The target was large ribosomal subunit protein bL9 from Desulfosudis oleivorans.

Target sequence: MQVILMETVEALGLAGTEVKVAPGYARNFLFPRQKAMAATPANRRRMEQMRAKIELQIAKERGAAQEAAKKLEGVVCRISAKVSNEGRLYGSVTVGDIVEALAARDITVSKKMVLLRENIKEVGTYPVGIYLYKDVVPEISVEIVADEKAE

Starting minibinder sequence: SEEFEKKVKEEATEFFLELAAELLGELPEDEEFIEQVANYLIHEFSKKLKKTIEELKDKGLEWEDEKEKFREEFTKEAKKIVKEKLESYEEEQ

Co-folded model of the target and the binder:
């Protein structure tokens, strides 16, 4: 189906453009999140009237994301965990734990921004991307260290 | 050329959107979790697409000859990603 993007979507195109998408992707992802609207004649006219405002909003969002990325550059999140003698955690480190660790450093991100493929179950240093905006994905280091006091 | 890259991006994107609609539609009705998975898949797709375009240019390969390999490789990876994210999600419930 044809949709009009209300924001730039990396794989689809720029805000204000029409793209062809699978109906399921539009219904399950784009429309509920107000990322696109159906490409009707009325919506095309609405988009034309809003184009300058949308372009300004995109520039503002990208600028804010770039500023937030500066705070994340080179960040190391240390998380202490109880481990076995072989360095395996008794539990795991989740997206939520990373969000909490960043919040303790006065860095606010939501869980959806944290690019963690699976929960961390061993000590070590793990590069984790933070998806702030299209092409604005700073990388932090998550260090999982043994909590020696917990023995 | 720009025409070559444009054609590759358009065809790959159409494939991705159909695959993503299928995979995201199978997820629990948790909007934040659905967005987590979507953001991860979009990022991984963009990386694989960029790498594929570079390989096609460097090796002089035709997209028509390589597109089914691209689709198969990404489908396998996307399903693995969704499975792993679902497992982590269920552990947190």
């Amino acid at each position: 189906m044809q949709v009009i993007l209300m924001e730039t979507v990396e794989a689809l195109g720029l805000a204000g453009t029409e793209v062809k998408v699978a109906p399921g992707y539009a219904r399950n992802f784009l429309f509920p999140r107000q990322k696109a609207m159906a490409a009707t004649p009325a919506n095309r006219r609405r988009m034309e009237q809003m184009r300058a405002k949308i372009e300004l909003q995109i520039a503002k969002e990208r600028g804010a994301a770039q500023e937030a990325a500066k705070k994340l550059e080179g960040v190391v999140c240390r998380i202490s965990a109880k481990v076995s003698n072989e360095g395996r955690l008794y539990g795991s480190v989740t997206v939520g734990d990373i969000v909490e660790a960043l919040a303790a450093r006065d860095i606010t991100v939501s869980k959806k921004m944290v690019l963690l493929r699976e929960n961390i179950k061993e000590v070590g240093t793990y590069p984790v991307g933070i998806y702030l905006y299209k092409d604005v994905v700073p990388e932090i280091s998550v260090e999982i260290v043994a909590d020696e006091k917990a023995e | 050329s720009e025409e070559f890259e444009k054609k590759v991006k358009e065809e790959a994107t159409e494939f991705f959107l159909e695959l993503a609609a299928e995979l995201l539609g199978e997820l629990p009705e948790d909007e934040e979790f659905i967005e987590q998975v979507a953001n991860y898949l979009i990022h991984e797709f963009s990386k694989k697409l960029k790498k594929t375009i570079e390989e096609l240019k460097d090796k002089g390969l035709e997209w028509e000859d390589e597109k089914e390999k691209f689709r198969e490789e990404f489908t396998k990876e996307a399903k693995k990603i969704v499975k792993e994210k679902l497992e982590s999600y269920e552990e947190e419930q």

Every structure and binding outcome described here was predicted by computation, and none was measured.

The first mutant had serine in place of Glu91, in helix 3 of the binder, and its predicted affinity fell. Neither it nor the starting design could be placed on the target with confidence, so there were no reliable contacts to explain the drop. The starting sequence remained the working design.

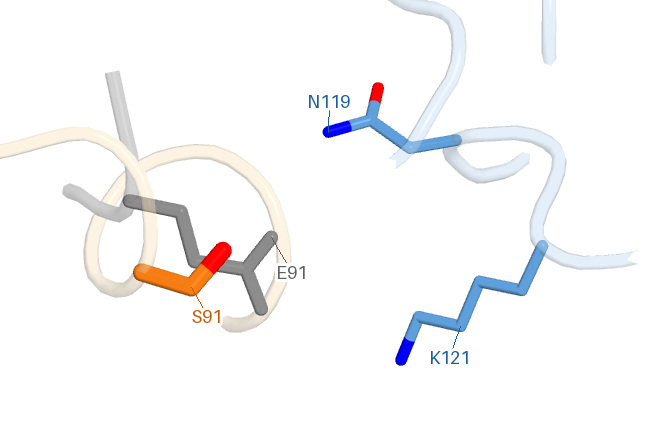
Serine (orange) in place of Glu91 (gray), with target residues Asn119 and Lys121 in blue. Throughout, dashed lines are the polar contacts of just the one model drawn; the description keeps to bonds found in a majority of the models.

With leucine in place of Glu77, also in helix 3, predicted binding was weaker. The mutation traded a charge for a hydrophobic side chain, but the binder still had no settled position on the target, and the cause was unclear. Glu77 stayed.

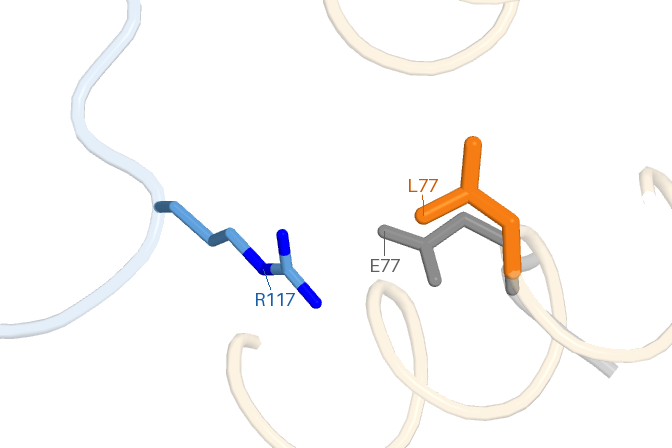
Leucine in place of Glu77, shown with the target's Arg117.

Alanine in place of Glu18, in helix 1, made the design less likely to bind, by the model. Alanine generally suits a helix, but no trustworthy interface emerged from which to read the loss, and the mutation was dropped.

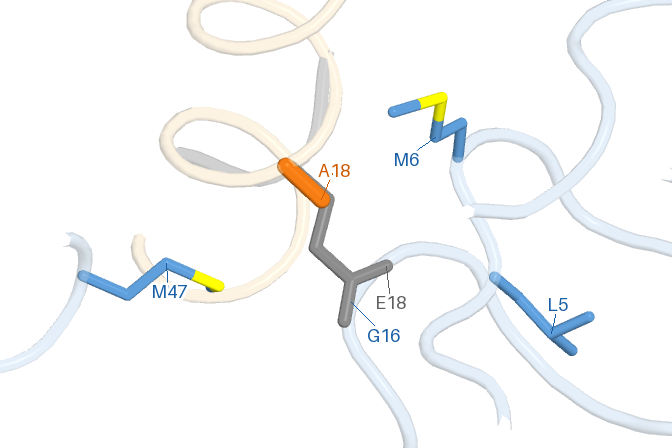
Alanine in place of Glu18, with the old binder overlaid on the new pose and target residues Leu5, Met6, Gly16 and Met47 drawn.

Valine in place of Thr13, in helix 1, left predicted affinity about the same. The swap replaced a hydroxyl with a methyl group while keeping the branched shape. The binding mode was uncertain before and after, and the working design kept its threonine.

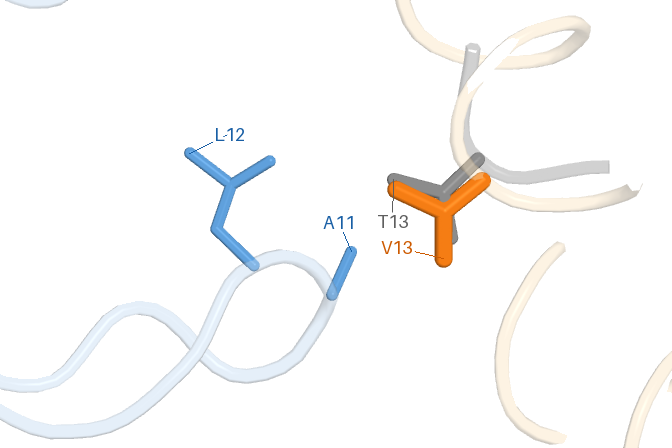
Valine in place of Thr13, with the target's Ala11 and Leu12.

Next came aspartate in place of Asn39, in helix 2, for which predicted affinity was lower. This added a negative charge with little change in size. The model again failed to settle on a complex, so no particular contact could be blamed, and Asn39 was retained.

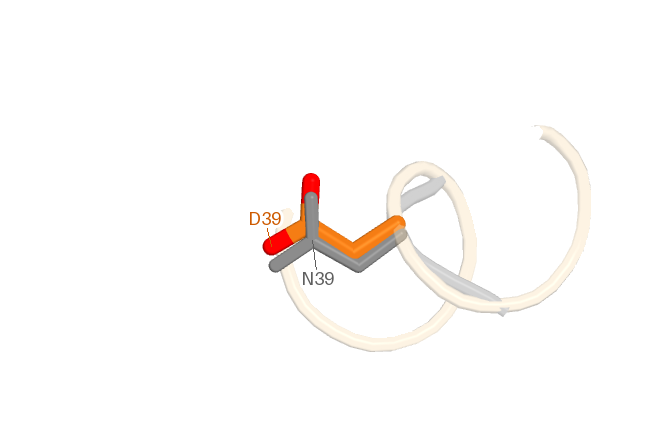
Aspartate in place of Asn39, with the old binder overlaid on the new pose and no target residue near enough to draw.

With leucine in place of Tyr40, in helix 2, predicted binding was far stronger. The tyrosine version had no dependable placement, whereas Leu40 now lay against the target's Leu115, Leu116 and Arg117. That loop offered leucines and the aliphatic stem of an arginine, reasonable partners for a compact hydrophobic side chain. The larger ring of tyrosine, with its polar hydroxyl, may have kept the helix from seating there. This mutant became the working design.

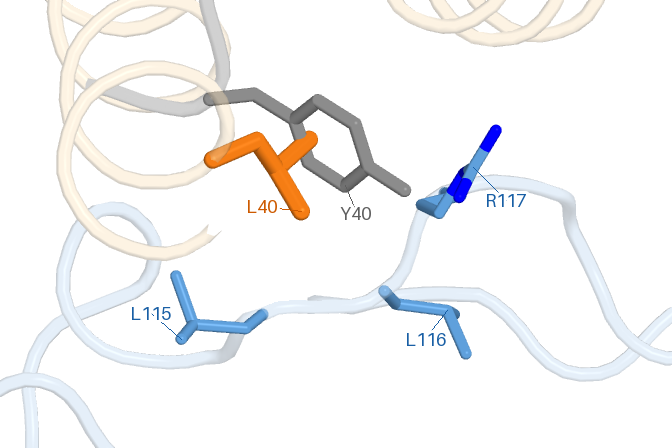
Leucine in place of Tyr40, with target residues Leu115, Leu116 and Arg117.

On that background, serine in place of Leu17, in helix 1, raised predicted affinity sharply. The leucine had rested on the target's Leu12 and Val19. Serine sat instead against Val21, Ala22 and Tyr25, and made a hydrogen bond to the backbone of Ala22.

The change reached beyond that residue. Binder Glu18 met target Ala22, binder Ile34 met target Phe29 and binder Ile42 met target Leu12, while binder Asn39 left target Tyr131. The small polar side chain probably let the binder settle differently, so the gain may have owed as much to the new hydrophobic contacts on helix 2 as to the hydrogen bond. Ser17 was carried forward with Leu40.

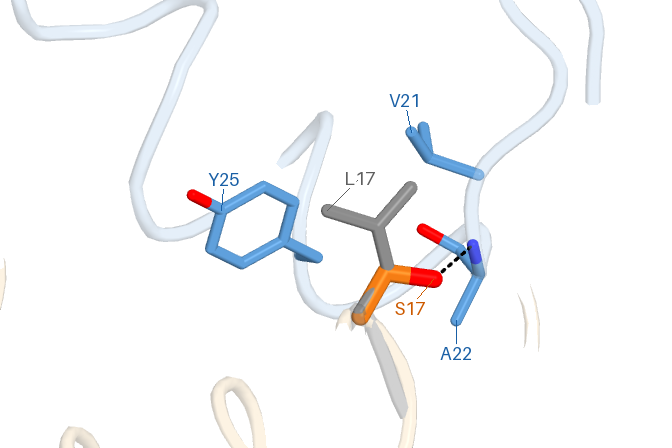
Serine in place of Leu17, with the old binder overlaid on the new pose and the target's Val21, Ala22 and Tyr25 drawn.

Glutamine in place of Ile34, in helix 2, weakened predicted binding. Isoleucine had leaned on the target's Phe29, and glutamine exchanged that contact for a hydrogen bond to target Arg33. Binder Glu31 lost its packing and salt bridge with that arginine, and binder Glu35 lost its salt bridge to target Lys112, although binder Glu32 gained a hydrogen bond to the lysine's backbone. The new hydrogen bonds apparently did not repay the lost hydrophobic contact and charge pairs. Ile34 stayed.

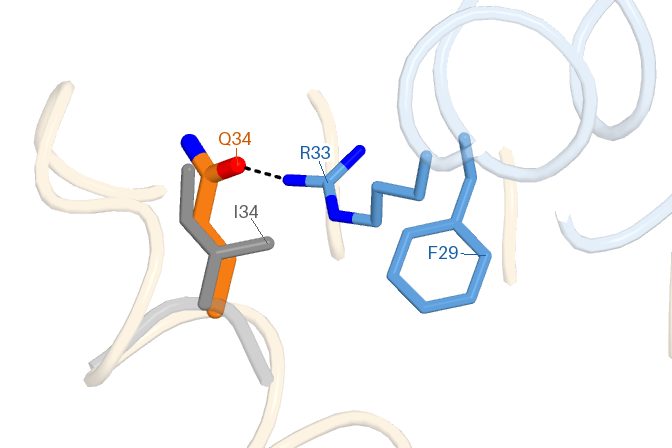
Glutamine in place of Ile34, with target residues Phe29 and Arg33.

Phenylalanine in place of Lys80, in helix 3, made no appreciable difference to predicted affinity. The lysine had held a positive charge close to the target's Arg117. Phenylalanine removed that repulsion but only grazed Arg117 and Glu118. Binder Glu44 gained a salt bridge to the arginine, and binder Ser88 a hydrogen bond to target Asn119. However, the arginine lost its salt bridge with binder Glu84 and its packing with binder Ile81 and Lys85. The gains and losses seemed to cancel, and the mutation was not kept.

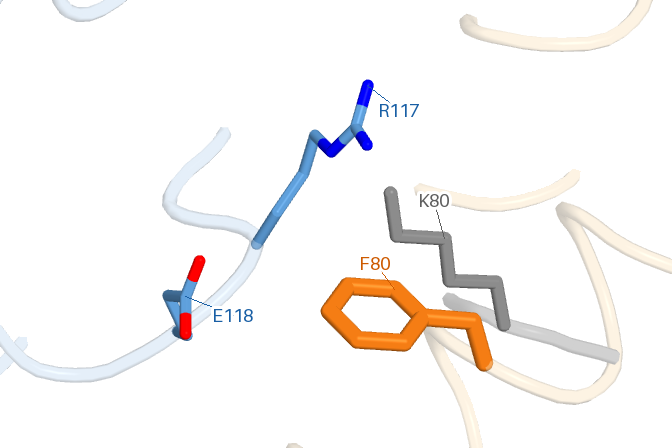
Phenylalanine in place of Lys80, with the target's Arg117 and Glu118.

With glutamine in place of Ser17, the design was less likely to bind, by the model. Glutamine preserved the hydrogen bond to the backbone of target Ala22 and the contacts with Val21 and Tyr25, but it lay against Leu12 and no longer nestled against Ala22. Binder Ile42 lost its own contact with that leucine, binder Glu14 lost its packing against target Lys20, and binder His43 lost a hydrogen bond to target Glu10. The contact between binder Asn39 and target Tyr131, last seen with Leu17, returned. The longer side chain seemed to disturb the seating of the binder, and serine was retained.

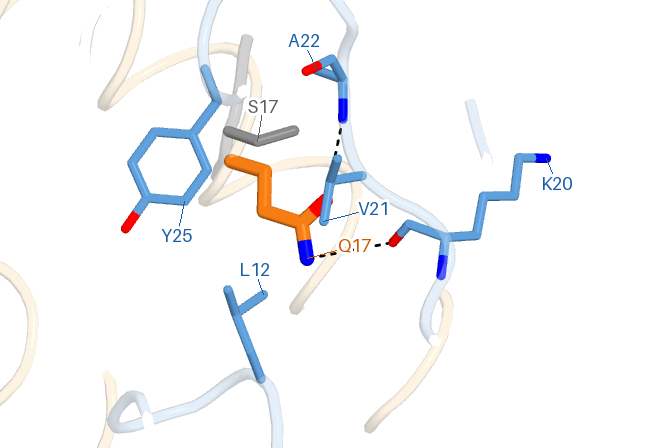
Glutamine in place of Ser17, with target residues Leu12, Lys20, Val21, Ala22 and Tyr25.

The next mutant carried aspartate in place of Ala21, in helix 1, and predicted affinity rose. Alanine had sat against the target's Gly24 and Tyr25. Aspartate kept those contacts and added a hydrogen bond to Asn28 in the same target helix, while binder Glu32 formed a salt bridge with target Lys111. A short carboxylate is a good hydrogen bond acceptor, and here it probably helped by reaching a partner without spoiling the existing fit. Asp21 joined Ser17 and Leu40 in the working design.

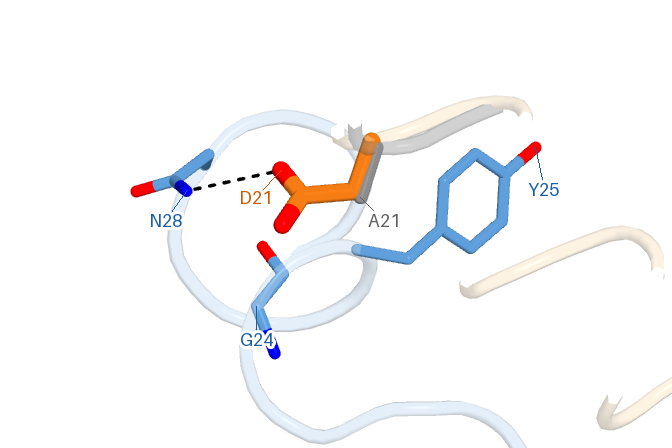
Aspartate in place of Ala21, with the target's Gly24, Tyr25 and Asn28.

Aspartate in place of Glu84, in helix 3, left predicted binding essentially unchanged. Glutamate had formed a salt bridge with target Arg117 while lying against the like-charged Glu118. The shorter aspartate lost both the bridge and the packing, yet remained near the charge of Glu118. This suggested that those interactions were worth little on balance. The working design kept Glu84.

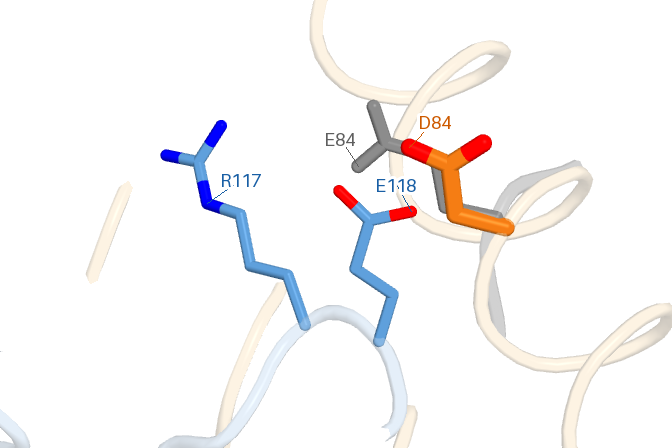
Aspartate in place of Glu84, with target residues Arg117 and Glu118.

With glutamate in place of Ser17, predicted affinity fell steeply. Like glutamine, it kept serine's hydrogen bond to the target's Ala22 backbone and its contacts with Val21 and Tyr25, and traded packing against Ala22 for Leu12. Binder Asn39 again met target Tyr131, and binder Glu14 again lost its packing against target Lys20. The salt bridges from binder Glu32 to target Lys111 and from binder Glu35 to target Arg33 also disappeared. Excess length was the likely common problem, perhaps made worse here by a charge in largely nonpolar surroundings, one turn from the binder's Asp21. Ser17 stayed.

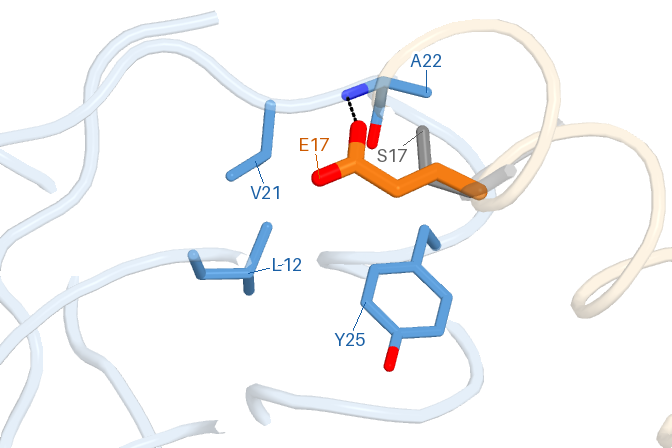
Glutamate in place of Ser17, with the target's Leu12, Val21, Ala22 and Tyr25.

Tyrosine in place of Phe16, in helix 1, gave a mutant about as likely to bind as the working design, by the model. Either ring only brushed the target's Tyr25, and the added hydroxyl found no partner on the target. The mutation was not carried forward.

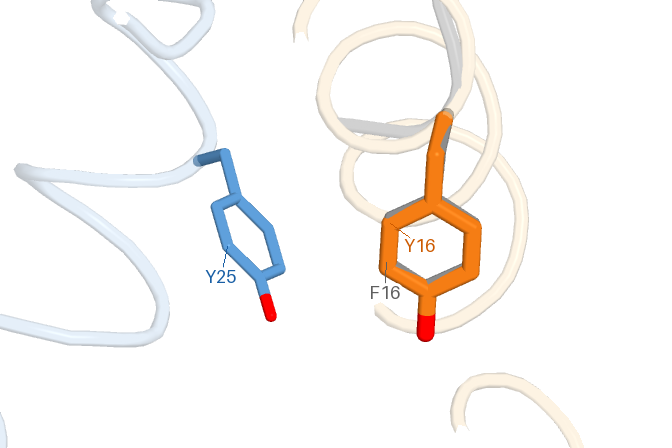
Tyrosine in place of Phe16, with target residue Tyr25.

With arginine in place of Glu14, in helix 1, predicted affinity held about level. Glutamate had lain along the target's Lys20 and formed a salt bridge with it, whereas arginine made only glancing contact with Lys20 and Ala22. Since even a charge reversal was tolerated, that pairing probably contributed little, and its loosening was unlikely to explain the losses at position 17 by itself. Glu14 was retained.

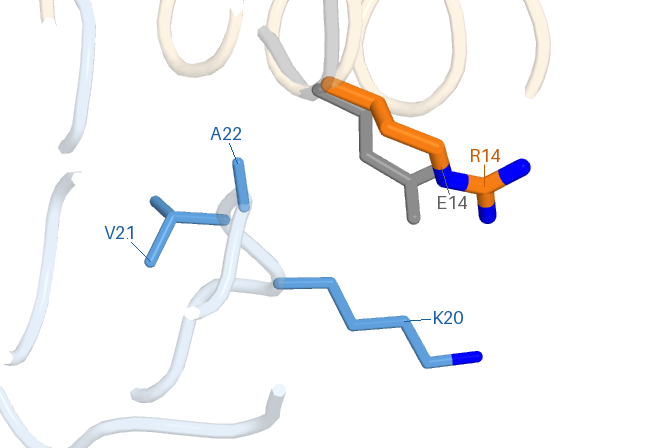
Arginine in place of Glu14, with the target's Lys20, Val21 and Ala22.

Methionine in place of Leu24, in helix 1, had little effect on predicted binding. Both side chains rested against the target's Phe29, so a flexible hydrophobic residue of similar size appeared to do the same job. Leucine remained in the working design.

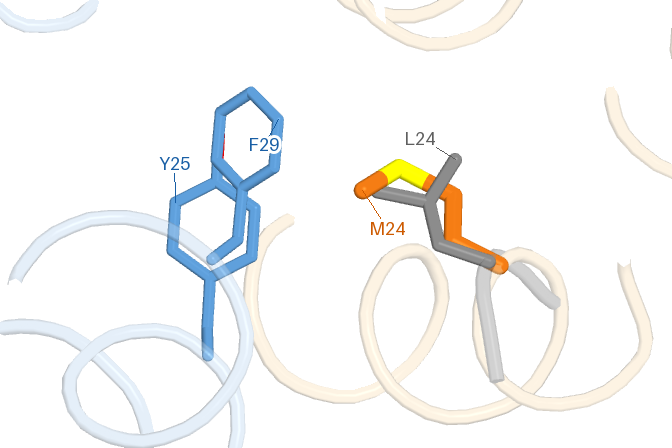
Methionine in place of Leu24, with target residues Tyr25 and Phe29.

Glutamine in place of Glu18 left predicted affinity much where it had been. Glutamate had only skimmed the target's Ala22, and the neutral amide lay more closely against it. The closer contact brought no evident benefit, and Glu18 stayed.

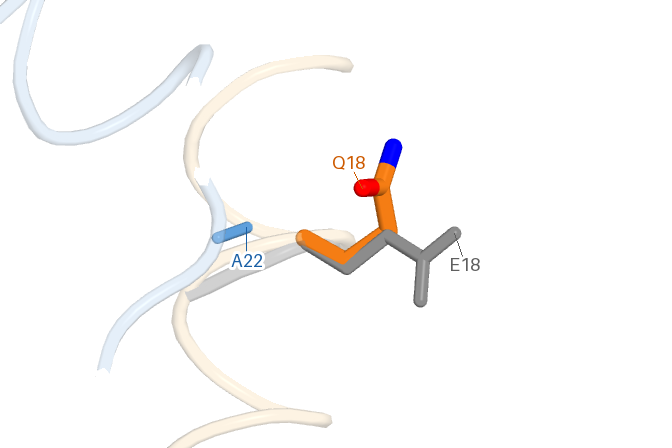
Glutamine in place of Glu18, with the target's Ala22.

The best design overall carried leucine in place of Tyr40, serine in place of Leu17 and aspartate in place of Ala21. Its predicted binding was far stronger than that of the starting design, and its interface was modelled with confidence.

Final minibinder sequence: SEEFEKKVKEEATEFFSELADELLGELPEDEEFIEQVANLLIHEFSKKLKKTIEELKDKGLEWEDEKEKFREEFTKEAKKIVKEKLESYEEEQ

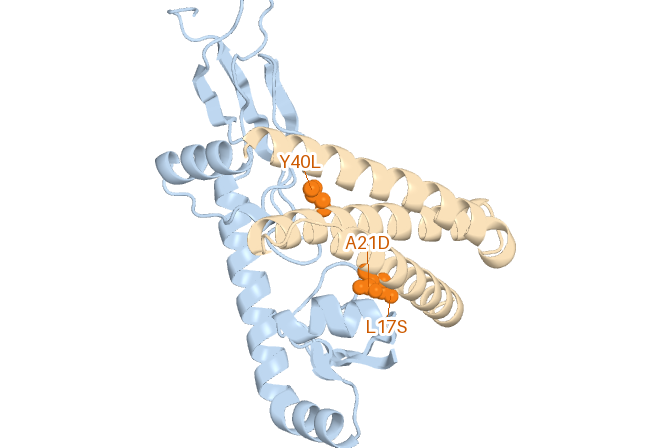
The whole final complex, with the target in pale blue, the binder in pale orange and the side chains of binder Ser17, Asp21 and Leu40 as orange spheres.

The predictions favored, above all, an aliphatic leucine at binder position 40 against the target loop from Leu115 to Arg117, and a small polar serine at position 17, hydrogen bonded to the backbone of target Ala22. They also favored a short acceptor, aspartate, at position 21 to reach target Asn28. The target's Phe29 was covered by the binder's hydrophobic Leu24, Ile34 and Ala38, with methionine an acceptable substitute at position 24. Binder Ile42 and Phe45 met target Leu12 and Ala11, respectively, and binder His43 hydrogen bonded to target Glu10, though no mutant tested those positions.

Around these contacts, the binder's glutamates paired with the target's basic residues, including Arg33, Lys35, Lys111, Arg117 and Lys121. Not every salt bridge appeared to matter, since those from binder positions 14 and 84 could each be lost with little predicted cost. What the predictions argued against was a bulky tyrosine at position 40, a polar glutamine at position 34, and a larger side chain at position 17, whether hydrophobic, neutral and polar, or negatively charged.